# Nanobody recognition of a Methylomarinum host attachment protein

The target was a host attachment protein from Methylomarinum, possibly a single domain of it: MYKTWVITAESSQARFFTVPSKKEPLVQIQELLNPASKIHESELTSDLPGRTSTSGPNGNKHAKEPQVSPKEQATITFAKKIAEKVEKARGQGELEQLILVSPPKFLGLLRDNLSDQAKKMVIQSLDKNLVGQNEANIRKHLF

The starting binder was a 113-residue nanobody: DVQLQASGGGSVQAGGSLRLSCVASQNVDDFISMGWYRQVPGSQRERVALIFFRSTTYAGSVEGRFTISRDNAKNSIYLQMNNLKPEDSAVYYCRAFVGGAYWGQGTQVTVSS

A model of the two together, with the target as the first chain:
Amino acid sequence: MYKTWVITAESSQARFFTVPSKKEPLVQIQELLNPASKIHESELTSDLPGRTSTSGPNGNKHAKEPQVSPKEQATITFAKKIAEKVEKARGQGELEQLILVSPPKFLGLLRDNLSDQAKKMVIQSLDKNLVGQNEANIRKHLF
Amino acid sequence: DVQLQASGGGSVQAGGSLRLSCVASQNVDDFISMGWYRQVPGSQRERVALIFFRSTTYAGSVEGRFTISRDNAKNSIYLQMNNLKPEDSAVYYCRAFVGGAYWGQGTQVTVSS
């Protein structure tokens, strides 16, 4: 089992690869899609949550931070899902070195959701969106 | 199995220099990553310097003072340590990664003020 992963990801899609050697092509092992990447805004317009709680929190809601949009929340949730996959592989001993390839904002979300132990496995990061690239082109950016 | 042999440690005054060597049993180009870690008793090993593909990275505490390099003809990597400080005193280990980690024996570096 190869214990080095490349994850190329952005807010709608993540692709996971193993690195067999410096000479062999990357091998895709998984792809995740963000379900909300298919949500049209018309489907979101009637979905103001009913008031989250009507009791007592009116004063608390005055101090409440600005609410993120449903799309932003789905992006955060997607980053958490990616981080969960990383943590599971780390805990099972299947992952020891991690390379992250992602645009700056989503890369920050990924890092924010990684455990301290998983962060230590990150040996390189690239501020690029390579999700749509084939394995050979992704590999060229690592070399 | 990968065999790694580290050497070059010793005692030196603060501000001095040392060069660590690590010889591998196979071509160092075959490793996904290779580098140097250090450990002070009672602490975890910390990454000091790493070669990964074309990239090198350094711990912030050594950046600008330490330089990792390799010599493929000798199956070796090196750590040039300049302007050494007492805080650099530790056992230094080389590590190679090719589907799992392989460690060399430690070499002691002691820096006196």

The site comprised target strand residues T4, V19, Q97, I99 and Q124, helical K120 and L142, and loop residues M1 to K3, S21, K22, E96, V122, I123 and the C-terminal F143. Both chains are numbered sequentially, without an antibody scheme.

All structures and binding outcomes here were computed, and none was measured. Each candidate was compared with its parent, the best design up to that point. The starting nanobody had no reliably predicted binding mode.

## 1. G99K

G99K, in CDR3, ranked higher than the starting design. A defined complex emerged, with the new lysine lying against target Y2. Lysine's long aliphatic stem can cover an aromatic ring, which glycine cannot, and it may also have steadied the loop. This candidate became the parent.

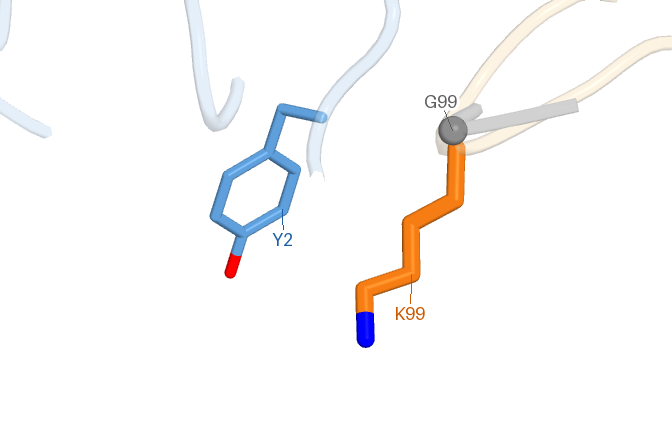
G99K is shown near target Y2, with the old residue in gray, the new in orange and the target in blue. Throughout, dashed lines are the polar contacts of just the one model drawn; the text goes by what most predictions agree on, which may be fewer bonds.

## 2. R54W

With R54W in CDR2, predicted binding was sharply reduced. The arginine had rested on target F143 and hydrogen-bonded to its backbone, whereas the tryptophan variant could not be placed reliably. A broad, rigid ring may fit poorly where a flexible side chain had reached the target's terminus. The parent was kept.

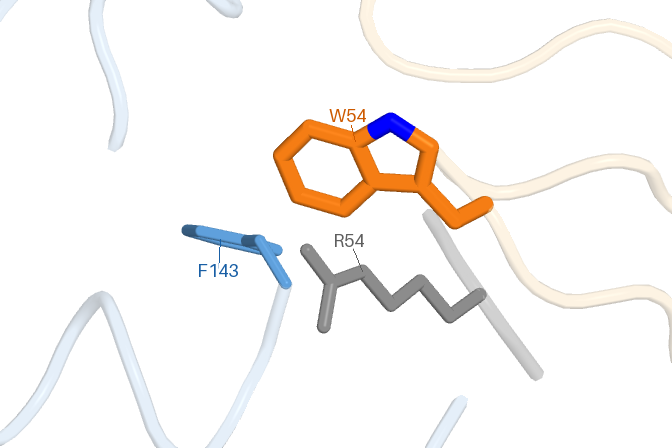
R54W is shown beside target F143.

## 3. I32Y

The CDR1 substitution I32Y was predicted to bind better. Isoleucine had packed against target T4, V19 and S21; tyrosine kept those contacts, extended to K22 and hydrogen-bonded to T4. Binder F52 and F53 also gained packing on target F143 and V19, respectively. These gains apparently outweighed the loss of hydrogen bonds from binder R47 and R95 and of the contact between binder K99 and target Y2. I32Y was carried forward.

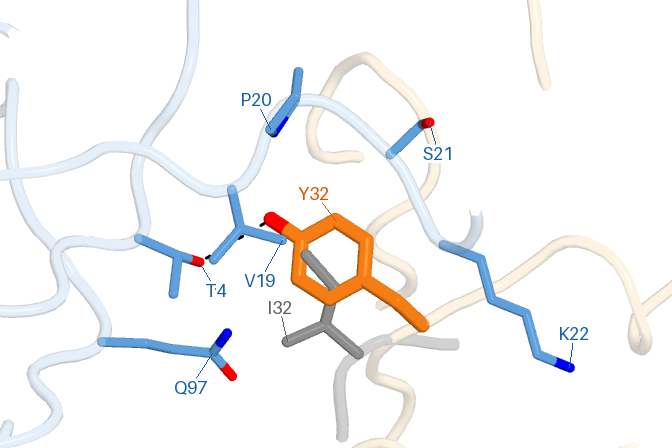
I32Y is shown with target T4, V19, P20, S21, K22 and Q97.

## 4. S55N

Predicted binding was essentially unchanged by S55N in CDR2. Serine had made no consistent contact, and the longer asparagine formed a hydrogen bond to target Q124. Such a bond may do little more than replace one to water. The parent stayed in place.

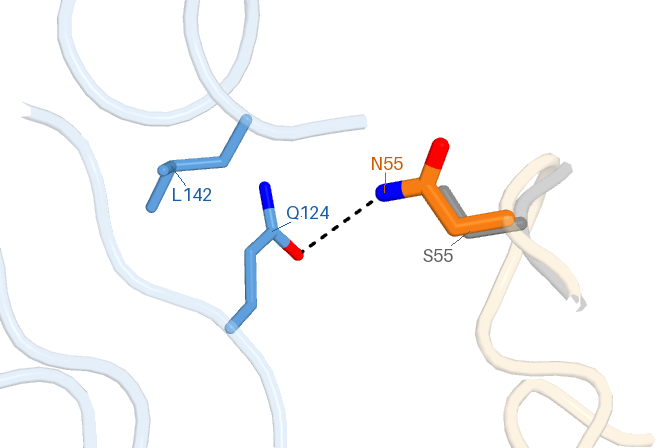
S55N is shown near target Q124 and L142.

## 5. F53V

F53V, also in CDR2, ranked lower. Phenylalanine had spanned target V19, K22 and F143, while the smaller valine reached only F143. Binder Y32 picked up contact with that same ring, but the reduced coverage was probably a net cost in this setting. The substitution was not retained.

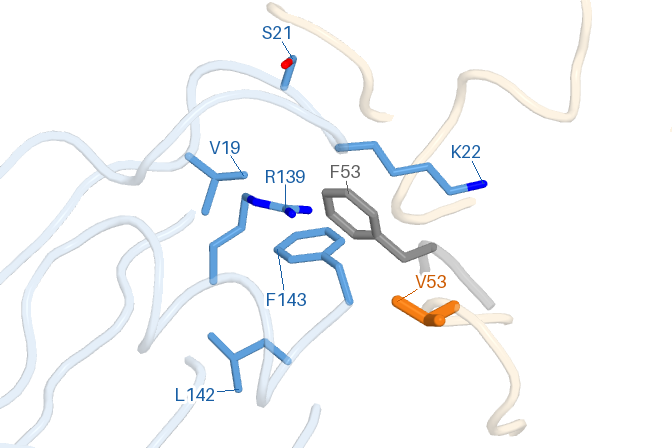
F53V is shown among target V19, S21, K22, R139, L142 and F143.

## 6. D30N/R54Y/S55G

D30N/R54Y/S55G was a much poorer predicted binder, with no dependable pose. In the parent, CDR1 residue D30 had only grazed target K22, S55 had been largely free, and R54 had bonded to the backbone of target F143. The result echoed the earlier aromatic replacement of R54, although the three substitutions could not be separated. None was kept.

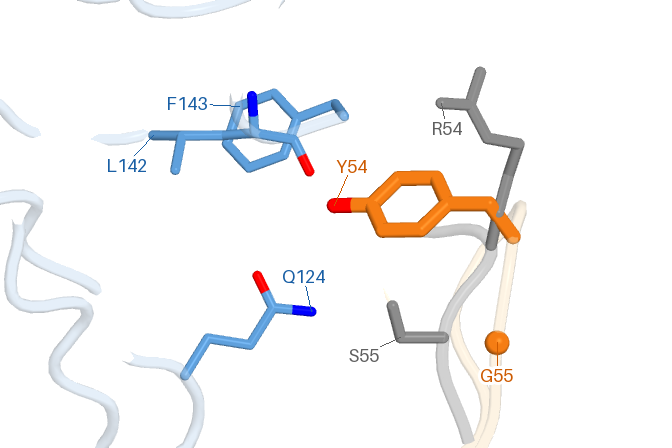
R54Y and S55G are shown near target Q124, L142 and F143, with the variant overlaid on the parent's pose.

## 7. V98L

V98L in CDR3 ranked far lower and left the binding mode uncertain. Valine had only brushed target P20, S21 and K22, so lost contacts hardly explained the drop. Its compact, β-branched shape may have supported the loop, or leucine may have crowded the target. Valine remained.

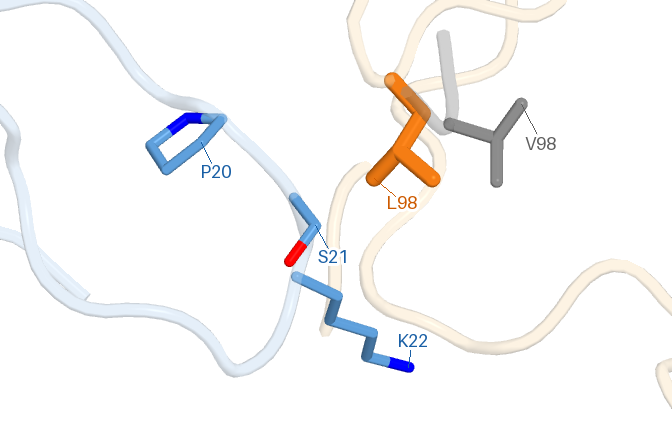
V98L is shown by target P20, S21 and K22, with the variant superimposed on the parent's pose.

## 8. Y32L

Y32L was predicted to bind worse. Leucine still covered target T4, V19 and S21, but gave up the hydrogen bond to T4 and the reach to K22. Binder F53 left target V19, and binder R95 lost its salt bridge to target E96; new hydrogen bonds from binder F31, Q44 and R47 did not compensate. In this background, tyrosine's length and hydroxyl seemed to suit the patch better than an aliphatic side chain, and Y32 stayed.

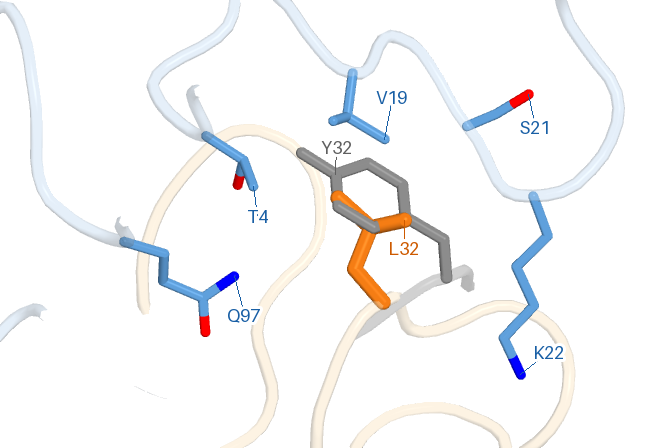
Y32L is shown with target T4, V19, S21, K22 and Q97.

## 9. Y32I/F53V/S55N

Predicted binding was improved by Y32I/F53V/S55N. The restored isoleucine packed on target T4, V19 and S21, V53 rested on F143, and N55 only skimmed Q124. The pose shifted: binder F97 gained packing on target K3, while binder R47 and R95 recovered hydrogen bonds to the target's V122 backbone and Q97, respectively. Binder R95 lost its salt bridge to target E96 but escaped the like charge of K3, and binder R54 lost its bond to F143.

Earlier comparisons had favored tyrosine at 32 and phenylalanine at 53, and had been indifferent to N55. The benefit therefore seemed to belong to the combination, perhaps because two smaller side chains let the nanobody settle differently. This candidate became the parent.

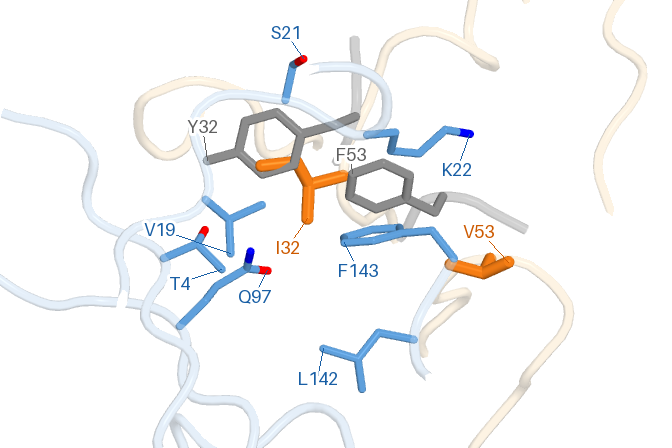
Y32I and F53V are shown with target T4, V19, S21, K22, Q97, L142 and F143.

## 10. F97H

F97H in CDR3 was predicted to bind much worse. Phenylalanine had lain against target K3, E96 and Q97. Histidine kept the packing on K3 and Q97 and added hydrogen bonds to E96 and Q97, so the contacts alone did not explain the decline. The aliphatic stems of these polar residues may prefer a nonpolar ring that is easier to strip of water. Binder F97 was retained.

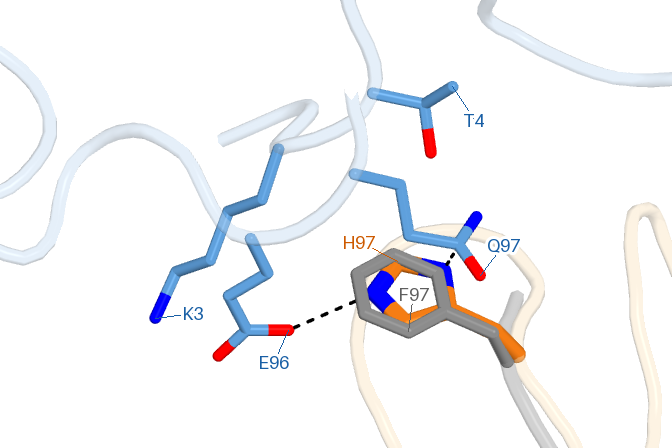
F97H is shown against target K3, T4, E96 and Q97.

## 11. D29E/V53I/N55Q

D29E/V53I/N55Q ranked far below the parent and yielded no convincing complex. CDR1 residue D29 had held target K22 through a salt bridge and a backbone hydrogen bond, V53 had packed on F143, and N55 had lightly touched Q124. Each substitution preserved the chemistry but added a carbon, suggesting a tight limit on size at one or more of these positions. The set was discarded.

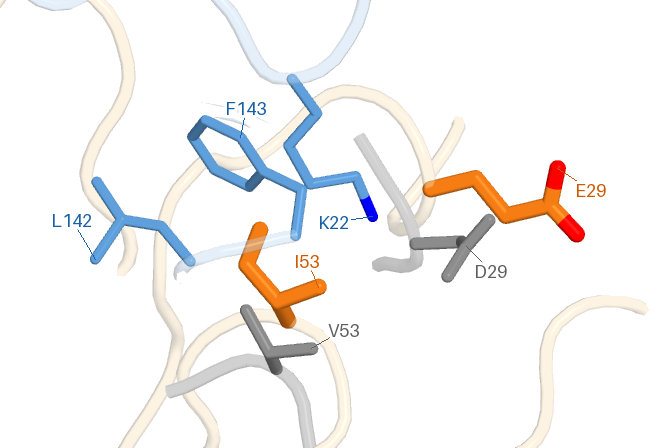
V53I and D29E are shown near target K22, L142 and F143.

## 12. S33R/F52N/F97Y

Predicted binding fell steeply with S33R/F52N/F97Y, and no reliable pose remained. CDR1 residue S33 had hydrogen-bonded to target Q97, CDR2 residue F52 had covered target I99, I123, Q124 and F143, and binder F97 had packed on target K3, E96 and Q97. Asparagine would be a poor match for the largely hydrophobic surface under F52, but any of the changes could have been responsible. The parent was unchanged.

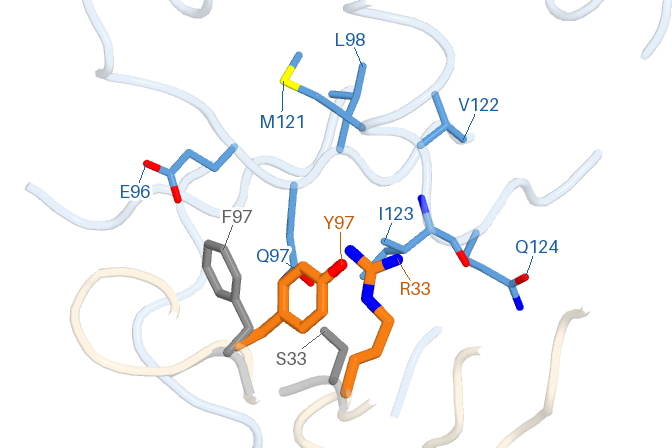
F97Y and S33R are shown near target E96, Q97, L98 and M121 to Q124, with the variant laid over the parent's pose.

## 13. F52Y/F97N/G100K

F52Y/F97N/G100K was a far poorer predicted binder. Y52 preserved the phenylalanine's packing and added hydrogen bonds to target Q124 and the L142 backbone. In CDR3, N97 packed only on target Q97, and K100 pressed against target K3, which glycine had merely approached. Binder I32 also lost target T4, and binder R95 traded its bond to target Q97 for one to the E96 backbone. Losing the ring at 97 and bringing two lysines together were plausible costs, though neither was isolated. These substitutions were dropped.

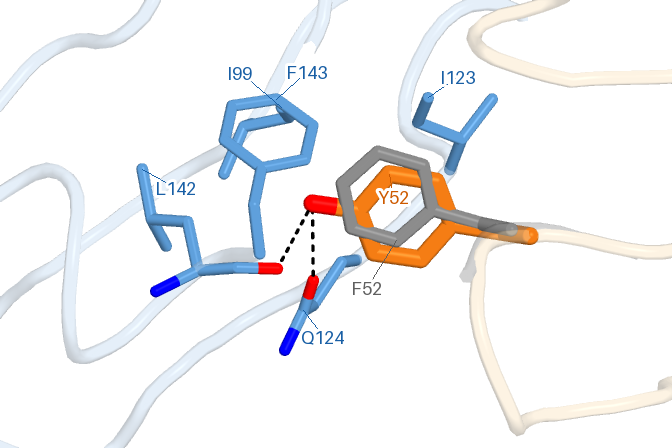
F52Y is shown with target I99, I123, Q124, L142 and F143.

## 14. S33R

S33R alone ranked far lower, again without a settled pose. It replaced the small hydroxyl that had bonded to target Q97 with a long, charged side chain that probably lacked room. This substitution could by itself have accounted for the outcome of candidate 12, leaving the effects of F52N and F97Y unknown. Serine was kept.

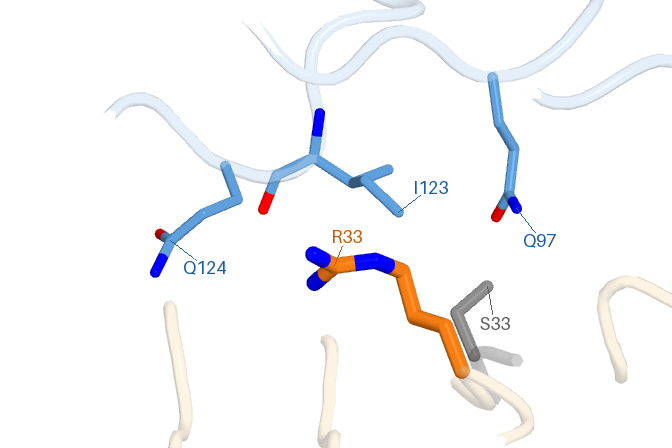
S33R is shown near target Q97, I123 and Q124, with the variant placed on the parent's pose.

## 15. S33G

S33G greatly reduced predicted binding, and the complex was no longer well defined. Glycine could not crowd the site, but it removed the hydroxyl available to target Q97 and may have loosened CDR1. Small size alone was evidently insufficient, and the parent stood.

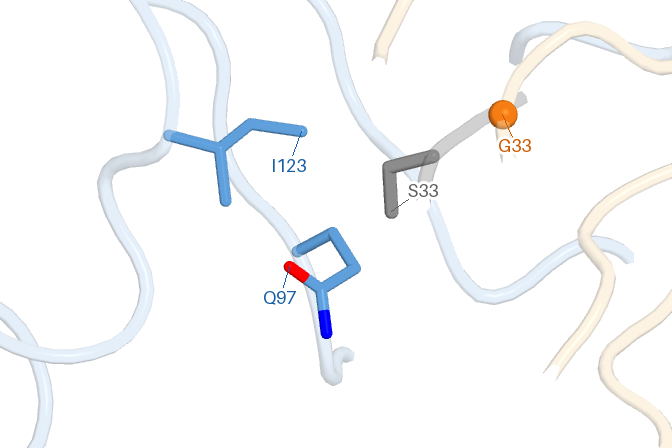
S33G is shown near target Q97 and I123.

## 16. F97Q

F97Q was predicted to bind far worse. In place of the ring's packing on target K3, E96 and Q97, glutamine made only glancing contact with M1, T4 and Q97. The nanobody shifted, drawing its F52 from target Q124 toward T4 and V19 and breaking the bond between binder S33 and target Q97. Together with the histidine result, this suggested that the phenyl ring helped fix the whole pose. It was retained.

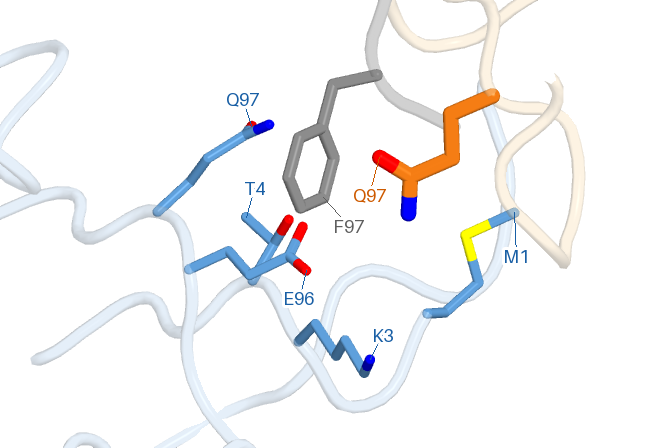
F97Q is shown with target M1, K3, T4, E96 and Q97.

## 17. S33T

S33T ranked much lower and gave no trustworthy pose. Threonine still offered a hydroxyl like the one bonded to target Q97, but its extra methyl may have clashed or turned that group away. With arginine and glycine also disfavored, the position appeared to need both serine's size and its hydroxyl. The parent was kept.

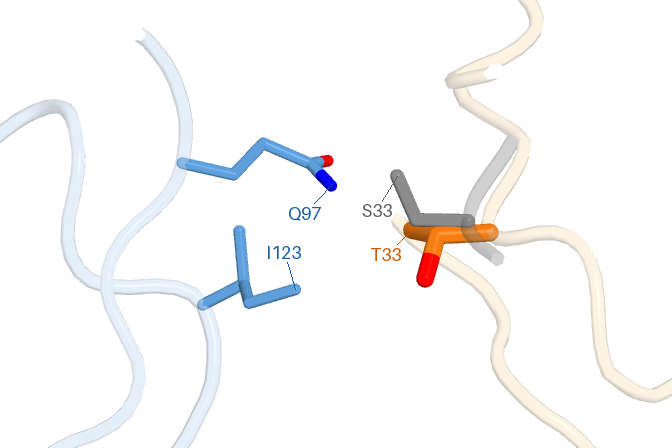
S33T is shown near target Q97 and I123, with the variant overlaid on the parent's pose.

## What the target wants from a binder

The best design was candidate 9, which differed from the start by F53V/S55N/G99K, ranked far above it and had a confidently predicted interface.

Its sequence was: DVQLQASGGGSVQAGGSLRLSCVASQNVDDFISMGWYRQVPGSQRERVALIFVRNTTYAGSVEGRFTISRDNAKNSIYLQMNNLKPEDSAVYYCRAFVKGAYWGQGTQVTVSS

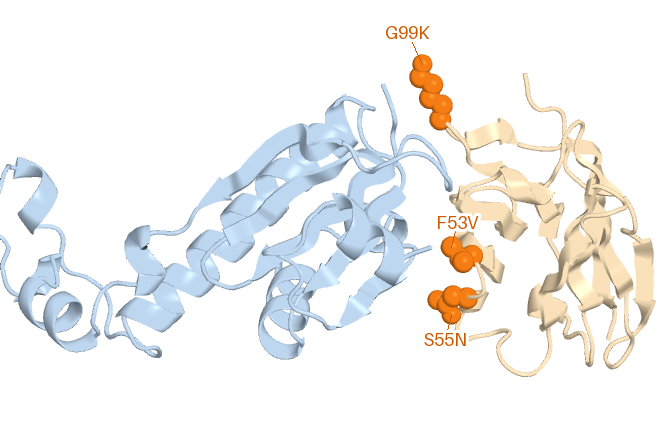
The final complex is shown with the target in pale blue, the binder in pale orange and side chains that differ from the start as orange spheres.

The predictions favored nonpolar packing across the site: binder I32 on target T4, V19 and S21, and binder L50, F52 and V53 on the patch around target I99, I123 and F143. In CDR3 they favored phenylalanine at 97 against target K3, E96 and Q97, valine at 98, and lysine at 99, which lay on target M1 and Y2 and paired backbone to backbone with K3.

Among polar contacts, serine at binder position 33, bonded to target Q97, was the most clearly required. Binder R95 also engaged Q97, binder D29 paired with target K22, and framework R47 bonded to the backbone of target K120 and V122, although none of these three was varied alone.

The predictions argued against histidine or an amide at binder position 97, a bulky aromatic at 54, leucine at 98, and even conservative changes at 33. Added hydrogen bonds did not guarantee a higher rank, and positions 32, 53 and 55 were best judged together, since their preferred side chains depended on one another.